Biochemist: The target is a Suppressor of fused-like domain-containing protein from Pseudomonadota: MINSIFKNYLELYGEPTRKAKYKSPDGKVIQIFKWDEDQTDEGVVMYATMGASITLGDKEESCEFFIGLTPDADDIADALAEVALYGNGTTHVPNSGDTVTLSYDLWHGTKARSFMFTDGDEIVPSTKDEHGRQIWFIQLVPLFEEELSYKKEYGEDALWGAFENAEVPYWSSSRSSLFK

The starting nanobody, numbered sequentially like the target, is: QVQLVESGGGLVQAGDSLRLSCAASGRTSSIVAMAWFRQAPGKEREFVAAIRWISGKTYYADSVRGRFTISKDNAKNTVNLRMNSLKSEDTAIYYCAARLSRGPSWAPKERSMKYWGQGTQVTVSS

Modelled complex:
């Protein structure tokens, strides 16, 4: 039986160029897929989860996560697997603007430790799983501590405005914080 | 629930200038960027120009860079395309489009545009 989440990814991007598998202490399995830039037509490498929907959500809905980056940063897979297993510290589907902060740098070469959750439906359309649940695909945006503090003080729209005004390449795996 | 209406198309001579406008109505507070695309007969629709709504940062296809200027008027929720030094190759239906997501990058991709106008014809005679 073809997994509806994997089928959605195949229809959108084709076969992933890399796969990683993570297993939690209680036996839950998370897969992390990668597509290169020419597969995504977004100008970035894409990473996405499969398995968050087993641990998060309820009978009506659940989610998976994705992020675009360039250059690639394959060691982000550890952070993606943790987010897939634990969400933002609850089992609810995260809302746009919610954040999670990990205890380590999201990938080698960054000081960012947080993800902001954002609506991803226009990029990776939602689908129904085999149980009739709606599966939402949530885009992750890496944030530095100073950016997270700004977002908490002024809100998500203010953060996006600041990013646009400064032309922040939030998909760049080599960027530094907008703020000090 | 955003409606886009283009205006300003017409028949002009090579070397002339023309100004297109796109009026946005409805739930326009969600718009992140607006763009112009064009489609010549028998060809694929292609990107022309885009503008990010808050910053005003602009992007142009190589074929129009230096000749076309995209601008916005926040008070009227409109986007304009000033087309100078028109060539016969610029003959096309011009479409206004709006993007509402802050996807994985700022790329002005056709598939990232949620709302489209019905188009306005520009014909450049030699």
């Amino acid at each position: 039986m073809i997994n509806s989440i994997f089928k959605n990814y195949l229809e959108l991007y084709g076969e992933p160029t890399r796969k990683a598998k993570y297993k939690s202490p209680d036996g839950k399995v998370i897969q992390i897929f990668k597509w290169d830039e020419d597969q995504t037509d977004e100008g970035v490498v894409m990473y996405a989860t499969m398995g968050a929907s087993i641990t998060l959500g309820d009978k009506e809905e659940s989610c998976e996560f994705f992020i675009g980056l360039t250059p690639d940063a394959d060691d982000i897979a550890d952070a993606l697997a943790e987010v897939a297993l634990y969400g933002n510290g609850t089992t609810h589907v995260p809302n746009s603007g919610d954040t999670v902060t990990l205890s380590y740098d999201l990938w080698h070469g960054t000081k960012a430790r947080s993800f902001m959750f954002t609506d991803g439906d226009e990029i990776v359309p939602s689908t129904k799983d085999e149980h009739g649940r709606q599966i939402w695909f949530i885009q992750l945006v890496p944030l530095f501590e100073e950016e997270l503090s700004y977002k908490k003080e002024y809100g998500e729209d203010a953060l996006w405005g600041a990013f646009e005004n400064a032309e922040v390449p939030y998909w760049s795996s080599s960027r530094s914080s907008l703020f000090k | 629930q955003v409606q886009l209406v283009e205006s300003g198309g017409g028949l002009v001579q090579a070397g002339d200038s023309l100004r297109l406008s796109c009026a946005a109505s409805g739930r326009t507070s969600s718009i992140v960027a607006m763009a112009w695309f064009r489609q010549a007969p028998g060809k694929e629709r292609e990107f022309v120009a885009a503008i990010r709504w808050i910053s005003g940062k602009t992007y142009y296809a190589d074929s129009v860079r230096g000749r076309f200027t995209i601008s916005k008027d926040n008070a009227k929720n409109t986007v304009n395309l000033r087309m100078n030094s028109l060539k016969s190759e610029d003959t096309a239906i011009y479409y206004c489009a709006a993007r509402l997501s802050r996807g994985p990058s700022w790329a002005p991709k056709e598939r990232s545009m949620k709302y489209w106008g019905q188009g306005t014809q520009v014909t450049v005679s030699s």

Structural biologist: All the structures and binding effects we discuss are computed predictions, and none has been measured.

Biochemist: What does Arg52→Tyr do in the nanobody's CDR2?

Structural biologist: It gives a large predicted gain and becomes the baseline. Arg52 only grazes the target's Glu164 and Glu167, whereas the tyrosine rests against Glu164, on a helix. The binder's Tyr59 also gains a hydrogen bond and packing with Glu167, although contacts elsewhere are both made and lost. A rigid ring probably fits here better than a flexible, charged chain, despite the acidic surroundings.

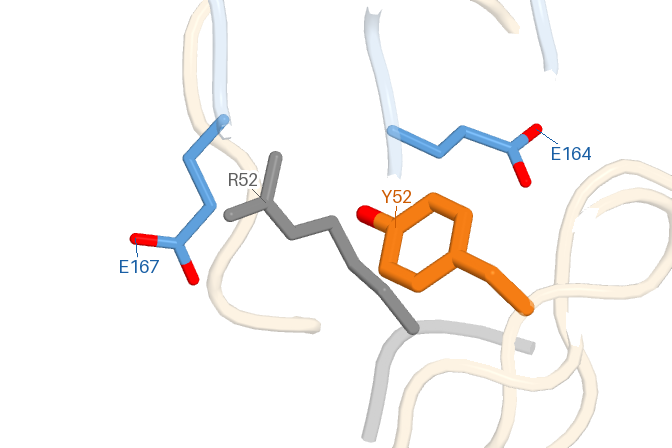
Arg52→Tyr beside Glu164 and Glu167, with the old side chain gray, the new one orange and the target's residues blue. Throughout, dashed lines are the polar contacts of just the one model drawn; some don't hold up in repeat predictions, and the text doesn't count them.

Biochemist: And Ser55→Lys, in the same loop?

Structural biologist: Predicted binding is reduced, so serine stays. Lysine keeps the backbone hydrogen bond to the target's Glu164 and reaches Gly161 and Asn165, but gives up serine's side-chain hydrogen bond without forming a salt bridge. The binder's Tyr59 also loses Glu167. A short hydroxyl seems better suited to this spot.

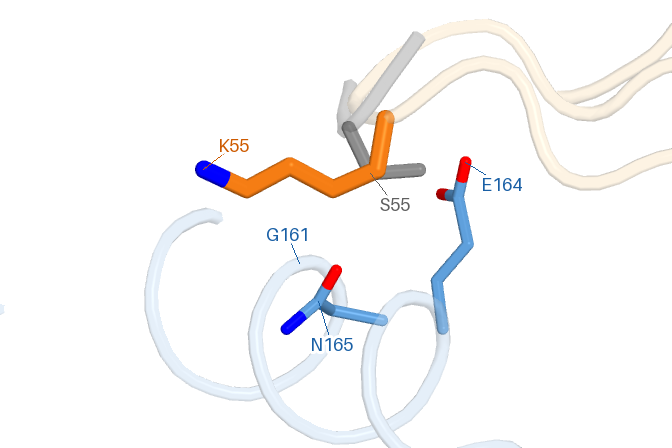
Ser55→Lys with the target's Gly161, Glu164 and Asn165.

Biochemist: How does Trp106→Leu in CDR3 fare?

Structural biologist: It is predicted to weaken binding. Tryptophan lies against the target's Phe163, Glu164, Glu167, Val168, Tyr170 and Trp171, and hydrogen-bonds to the backbone of Glu167 and Val168. Leucine touches only Glu167 and Trp171. It is still hydrophobic, but lacks the broad ring and the NH donor, which likely explains the loss.

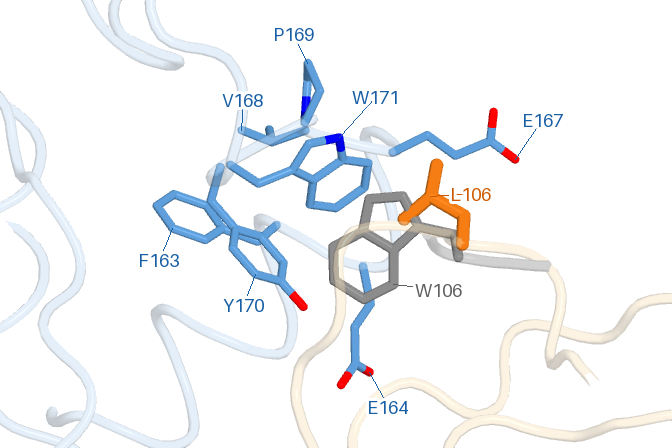
Trp106→Leu with the target's Phe163, Glu164 and Glu167 through Trp171.

Biochemist: What happens with Ile54→Glu in CDR2?

Structural biologist: That brings a large predicted loss. Isoleucine sits against Asp157 and Gly161 on the target's helix. The variant cannot be placed reliably, so its contacts are unknown, though a negative charge near Asp157 would plausibly be repelled.

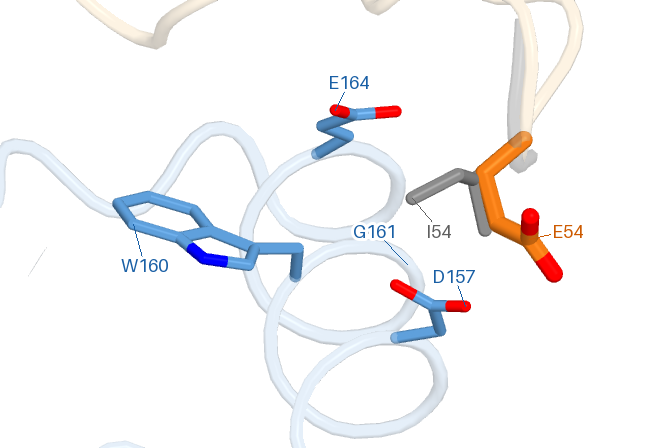
Ile54→Glu with the target's Asp157, Trp160, Gly161 and Glu164.

Biochemist: And Ile54→Tyr?

Structural biologist: Predicted binding is sharply reduced. Tyrosine touches the target's Asp157, Trp160 and Glu164, with a backbone hydrogen bond to the latter, but leaves Gly161. The binder's Arg102 also loses its salt bridge to Glu164. Glycine leaves a shallow patch on a helix, which isoleucine may fit more closely than a large ring can.

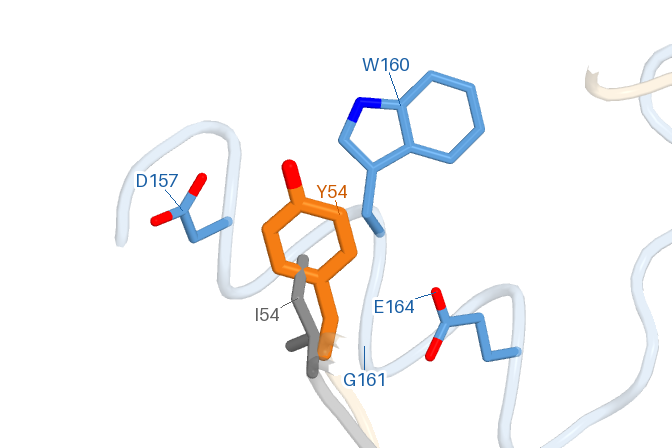
Ile54→Tyr with the target's Asp157, Trp160, Gly161 and Glu164.

Biochemist: What about Ile54→Phe?

Structural biologist: This mutation is expected to reduce affinity greatly. Phenylalanine meets the target's Asp157 and Glu164 but also misses Gly161, and a new salt bridge from the binder's Lys57 to Glu167 does not compensate. Both aromatics fare badly, which points to shape more than to tyrosine's hydroxyl. Ile54 stays.

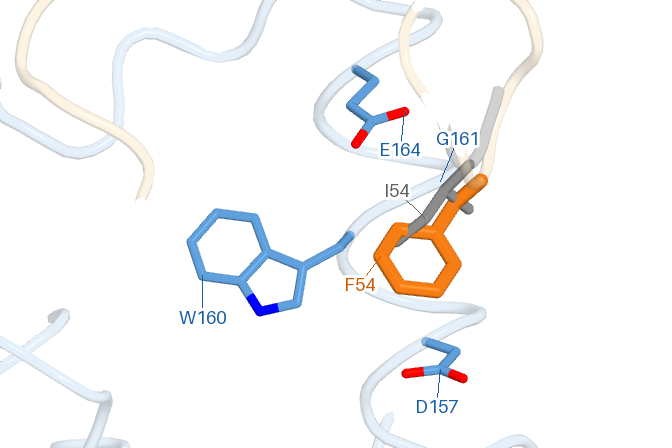
Ile54→Phe with the target's Asp157, Trp160, Gly161 and Glu164.

Biochemist: In CDR3, what is the effect of Leu100→Tyr?

Structural biologist: A predicted loss, so leucine is kept. Both side chains lean on Glu122 in a target loop, and the variant adds a backbone hydrogen bond there. Other contacts appear too, while the binder's Ile54 slips off the target's Gly161. That slip may matter, but the contacts do not clearly explain the result.

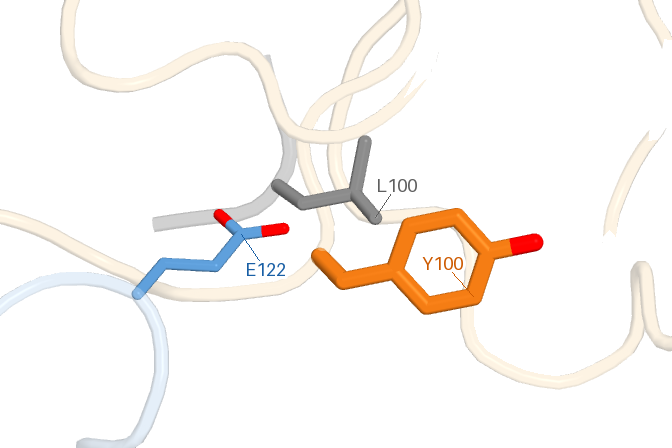
Leu100→Tyr beside the target's Glu122.

Biochemist: How about Arg102→Lys?

Structural biologist: It is predicted to weaken binding greatly. Arginine lies against the target's Trp160 and Tyr170 and forms a salt bridge with Glu164, while its backbone hydrogen-bonds to Gln139 and Tyr170. With lysine, the modelled complex is too uncertain to interpret. Charge alone seems insufficient, perhaps because arginine's longer reach and flat guanidinium group suit this mix of rings and acid.

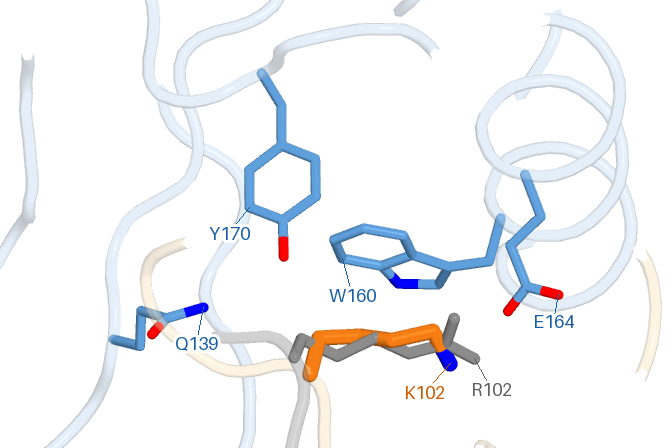
Arg102→Lys with the target's Gln139, Trp160, Glu164 and Tyr170.

Biochemist: And Arg102→Phe?

Structural biologist: The predicted loss is large, and Arg102 remains. Phenylalanine retains contact with the target's Trp160 and the backbone hydrogen bond to Gln139, but loses Tyr170 and the Glu164 salt bridge. The nanobody also shifts on the target. Taken with the lysine variant, this suggests the site needs both a flat group and a positive charge.

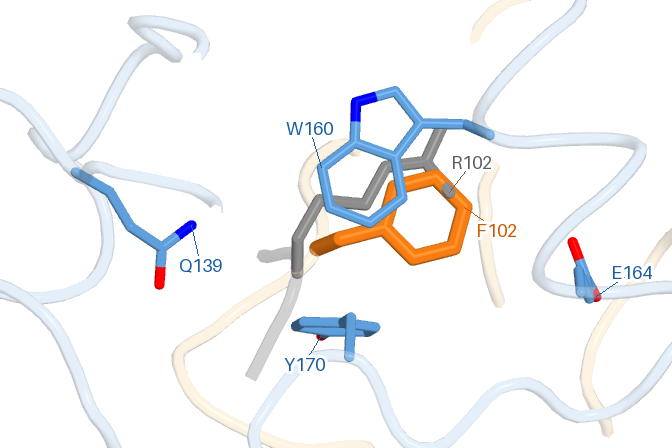
Arg102→Phe with the target's Gln139, Trp160, Glu164 and Tyr170.

Biochemist: What does Ser101→Ala do next door?

Structural biologist: Predicted binding is improved, and this variant becomes the baseline. In the preceding baseline, serine touches the target's Ile123 and makes no hydrogen bond across the interface. Alanine nestles against both Ile123 and Glu122. Burying a hydroxyl without a partner costs energy, so a plain methyl group may be more comfortable here.

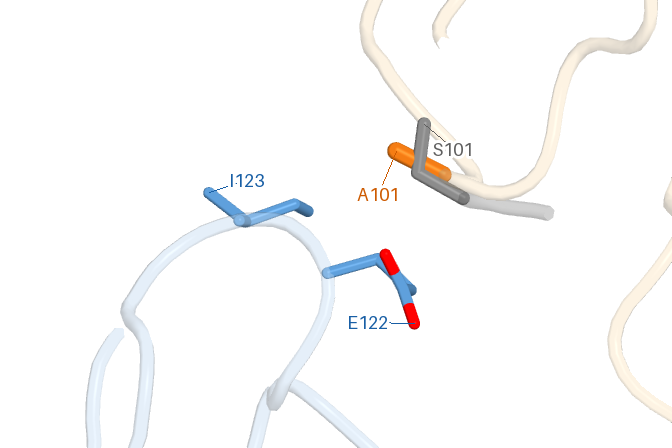
Ser101→Ala beside the target's Glu122 and Ile123.

Biochemist: With Ala101 in place, how does Ser55→Lys behave?

Structural biologist: It is expected to reduce affinity, this time by a wide margin. Serine sits against the target's Gly161 and Glu164, hydrogen-bonding to Glu164 through both backbone and side chain. The lysine variant has no trustworthy placement. Its loss in both backgrounds suggests that there is little room for a long side chain, so serine is retained.

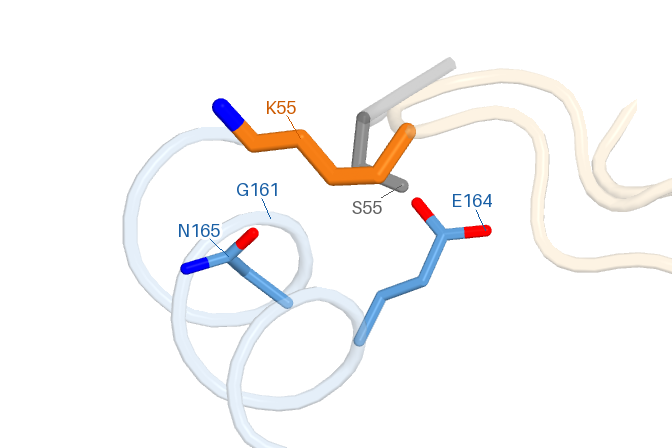
Ser55→Lys with the target's Gly161, Glu164 and Asn165.

Biochemist: What comes of Pro104→Phe in CDR3?

Structural biologist: It is predicted to strengthen binding and is carried into the baseline. Proline contacts the target's Glu42, Val44 and Trp171. Phenylalanine keeps those and extends to Ile123 and the strand residues Met46 and Gly68. The ring appears to fill a largely hydrophobic pocket that proline only partly occupies.

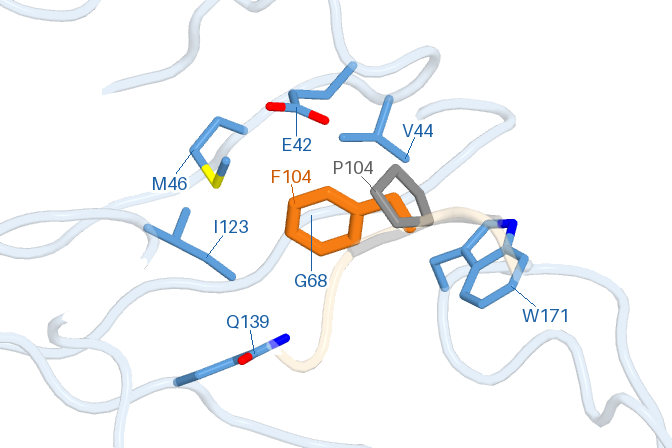
Pro104→Phe among the target's Glu42, Val44, Met46, Gly68, Ile123, Gln139 and Trp171.

Biochemist: And its neighbor, Ser105→Asp?

Structural biologist: Predicted binding is essentially unchanged, and the baseline keeps serine. Either residue merely brushes the target's Trp171. The binder's Ala101 loses contact with Ile123, to little apparent effect. Position 105 seems peripheral enough to tolerate a small acidic side chain.

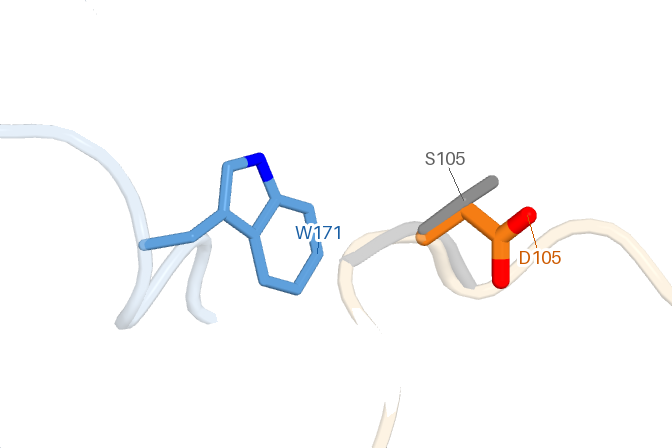
Ser105→Asp beside the target's Trp171.

Biochemist: What about Arg111→Lys, further along CDR3?

Structural biologist: This leaves predicted binding about the same, so it is not adopted. Both residues hydrogen-bond to the backbone of the target's Asp41, but only arginine forms a salt bridge with Glu42. That bridge apparently contributes little, perhaps because water competes for the charges on this loop.

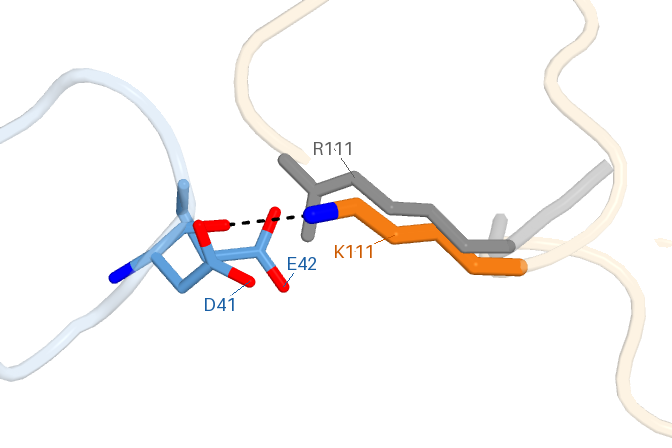
Arg111→Lys beside the target's Asp41 and Glu42.

Biochemist: How does Phe104→Arg turn out?

Structural biologist: As a large predicted loss, so phenylalanine stays. Arginine still touches the target's Glu42, Val44 and Trp171 and adds a backbone hydrogen bond to Glu42, but loses Met46, Gly68 and Ile123. Those are the very residues phenylalanine gains over proline, supporting the idea that this pocket prefers nonpolar bulk.

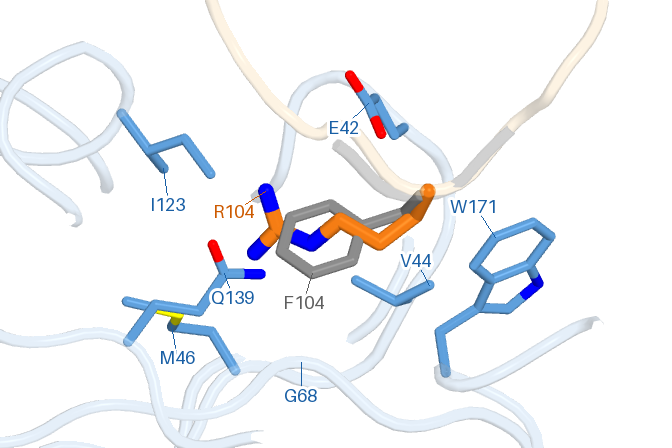
Phe104→Arg among the target's Glu42, Val44, Met46, Gly68, Ile123, Gln139 and Trp171.

Biochemist: What if Tyr52→Arg restores the original CDR2 residue?

Structural biologist: Predicted binding is greatly reduced, and tyrosine is kept. Here both residues lie against the target's Glu164, so the local contact alone does not explain it. However, the binder's Lys57 loses its hydrogen bond to the backbone of Asn165, and Arg102 loses its backbone bond to Gln139. The ring may help seat both CDR2 and CDR3.

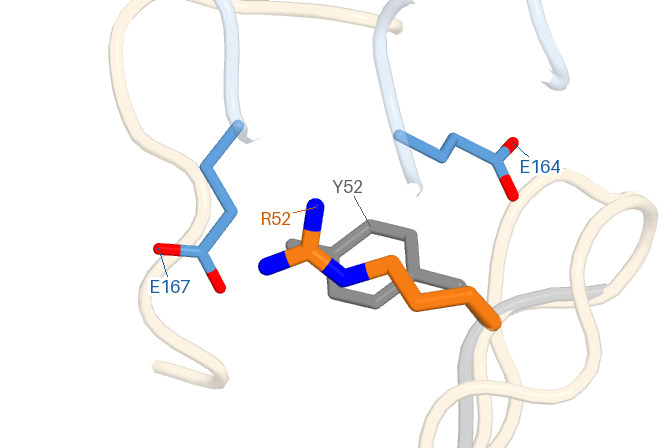
Tyr52→Arg beside the target's Glu164 and Glu167.

Biochemist: And Ser105→Arg?

Structural biologist: That is expected to reduce affinity, so the baseline stands. Where serine hardly meets the target's Trp171, arginine forms a salt bridge with Glu42. Meanwhile the binder's Arg27 loses its bridge to Glu122, and Lys57 its hydrogen bond to the backbone of Asn165. The new ion pair may come at the expense of the overall fit.

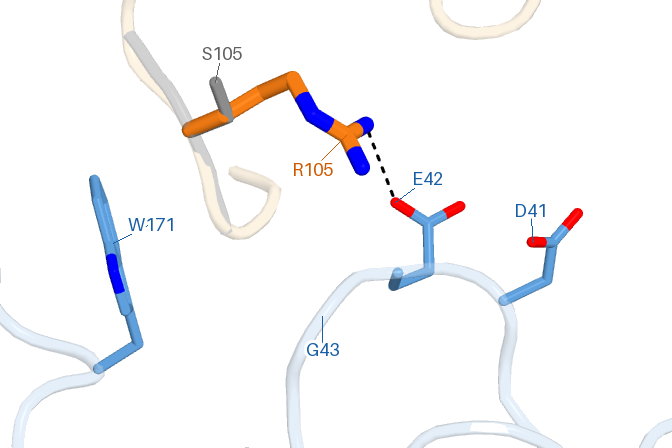
Ser105→Arg with the target's Asp41, Glu42, Gly43 and Trp171.

Biochemist: Which design comes out best overall?

Structural biologist: The one combining Arg52→Tyr, Ser101→Ala and Pro104→Phe, with a large predicted gain over the start and a confidently modelled interface. Its sequence is: QVQLVESGGGLVQAGDSLRLSCAASGRTSSIVAMAWFRQAPGKEREFVAAIYWISGKTYYADSVRGRFTISKDNAKNTVNLRMNSLKSEDTAIYYCAARLARGFSWAPKERSMKYWGQGTQVTVSS

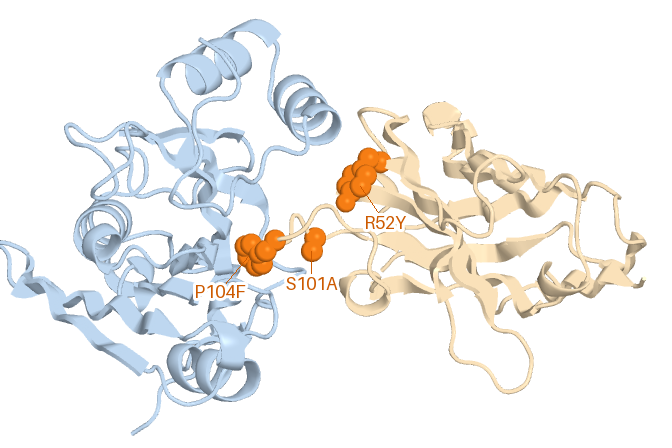
The final complex, with the target pale blue, the binder pale orange and the side chains that differ from the start as orange spheres.

Biochemist: So what does this target want from a binder?

Structural biologist: The predictions favor closely fitting side chains, led by CDR3. The binder's Phe104 supplies a nonpolar ring for the pocket around the target's Val44, Met46 and Ile123. Trp106 provides a broad ring and a hydrogen-bond donor where the target's helix runs into a loop, and Arg102 combines contact with the target's Trp160 and a salt bridge to Glu164. Small, nonpolar Ala101 and aliphatic Leu100 suit the target loop bearing Glu122.

In CDR2, they favor tyrosine at 52 against the target's Glu164, branched isoleucine at 54 over Gly161, and serine at 55 for its short hydrogen-bonding side chain. Binder positions 105 and 111 look more forgiving, accepting aspartate and lysine respectively.

They disfavor aromatic or acidic residues at 54, tyrosine at 100, leucine at 106, and lysine or phenylalanine at 102. Although the target's surface is acidic, adding positive charge at 52, 55, 104 or 105 is predicted to weaken binding, so a residue's fit is a better guide here than opposite charge alone.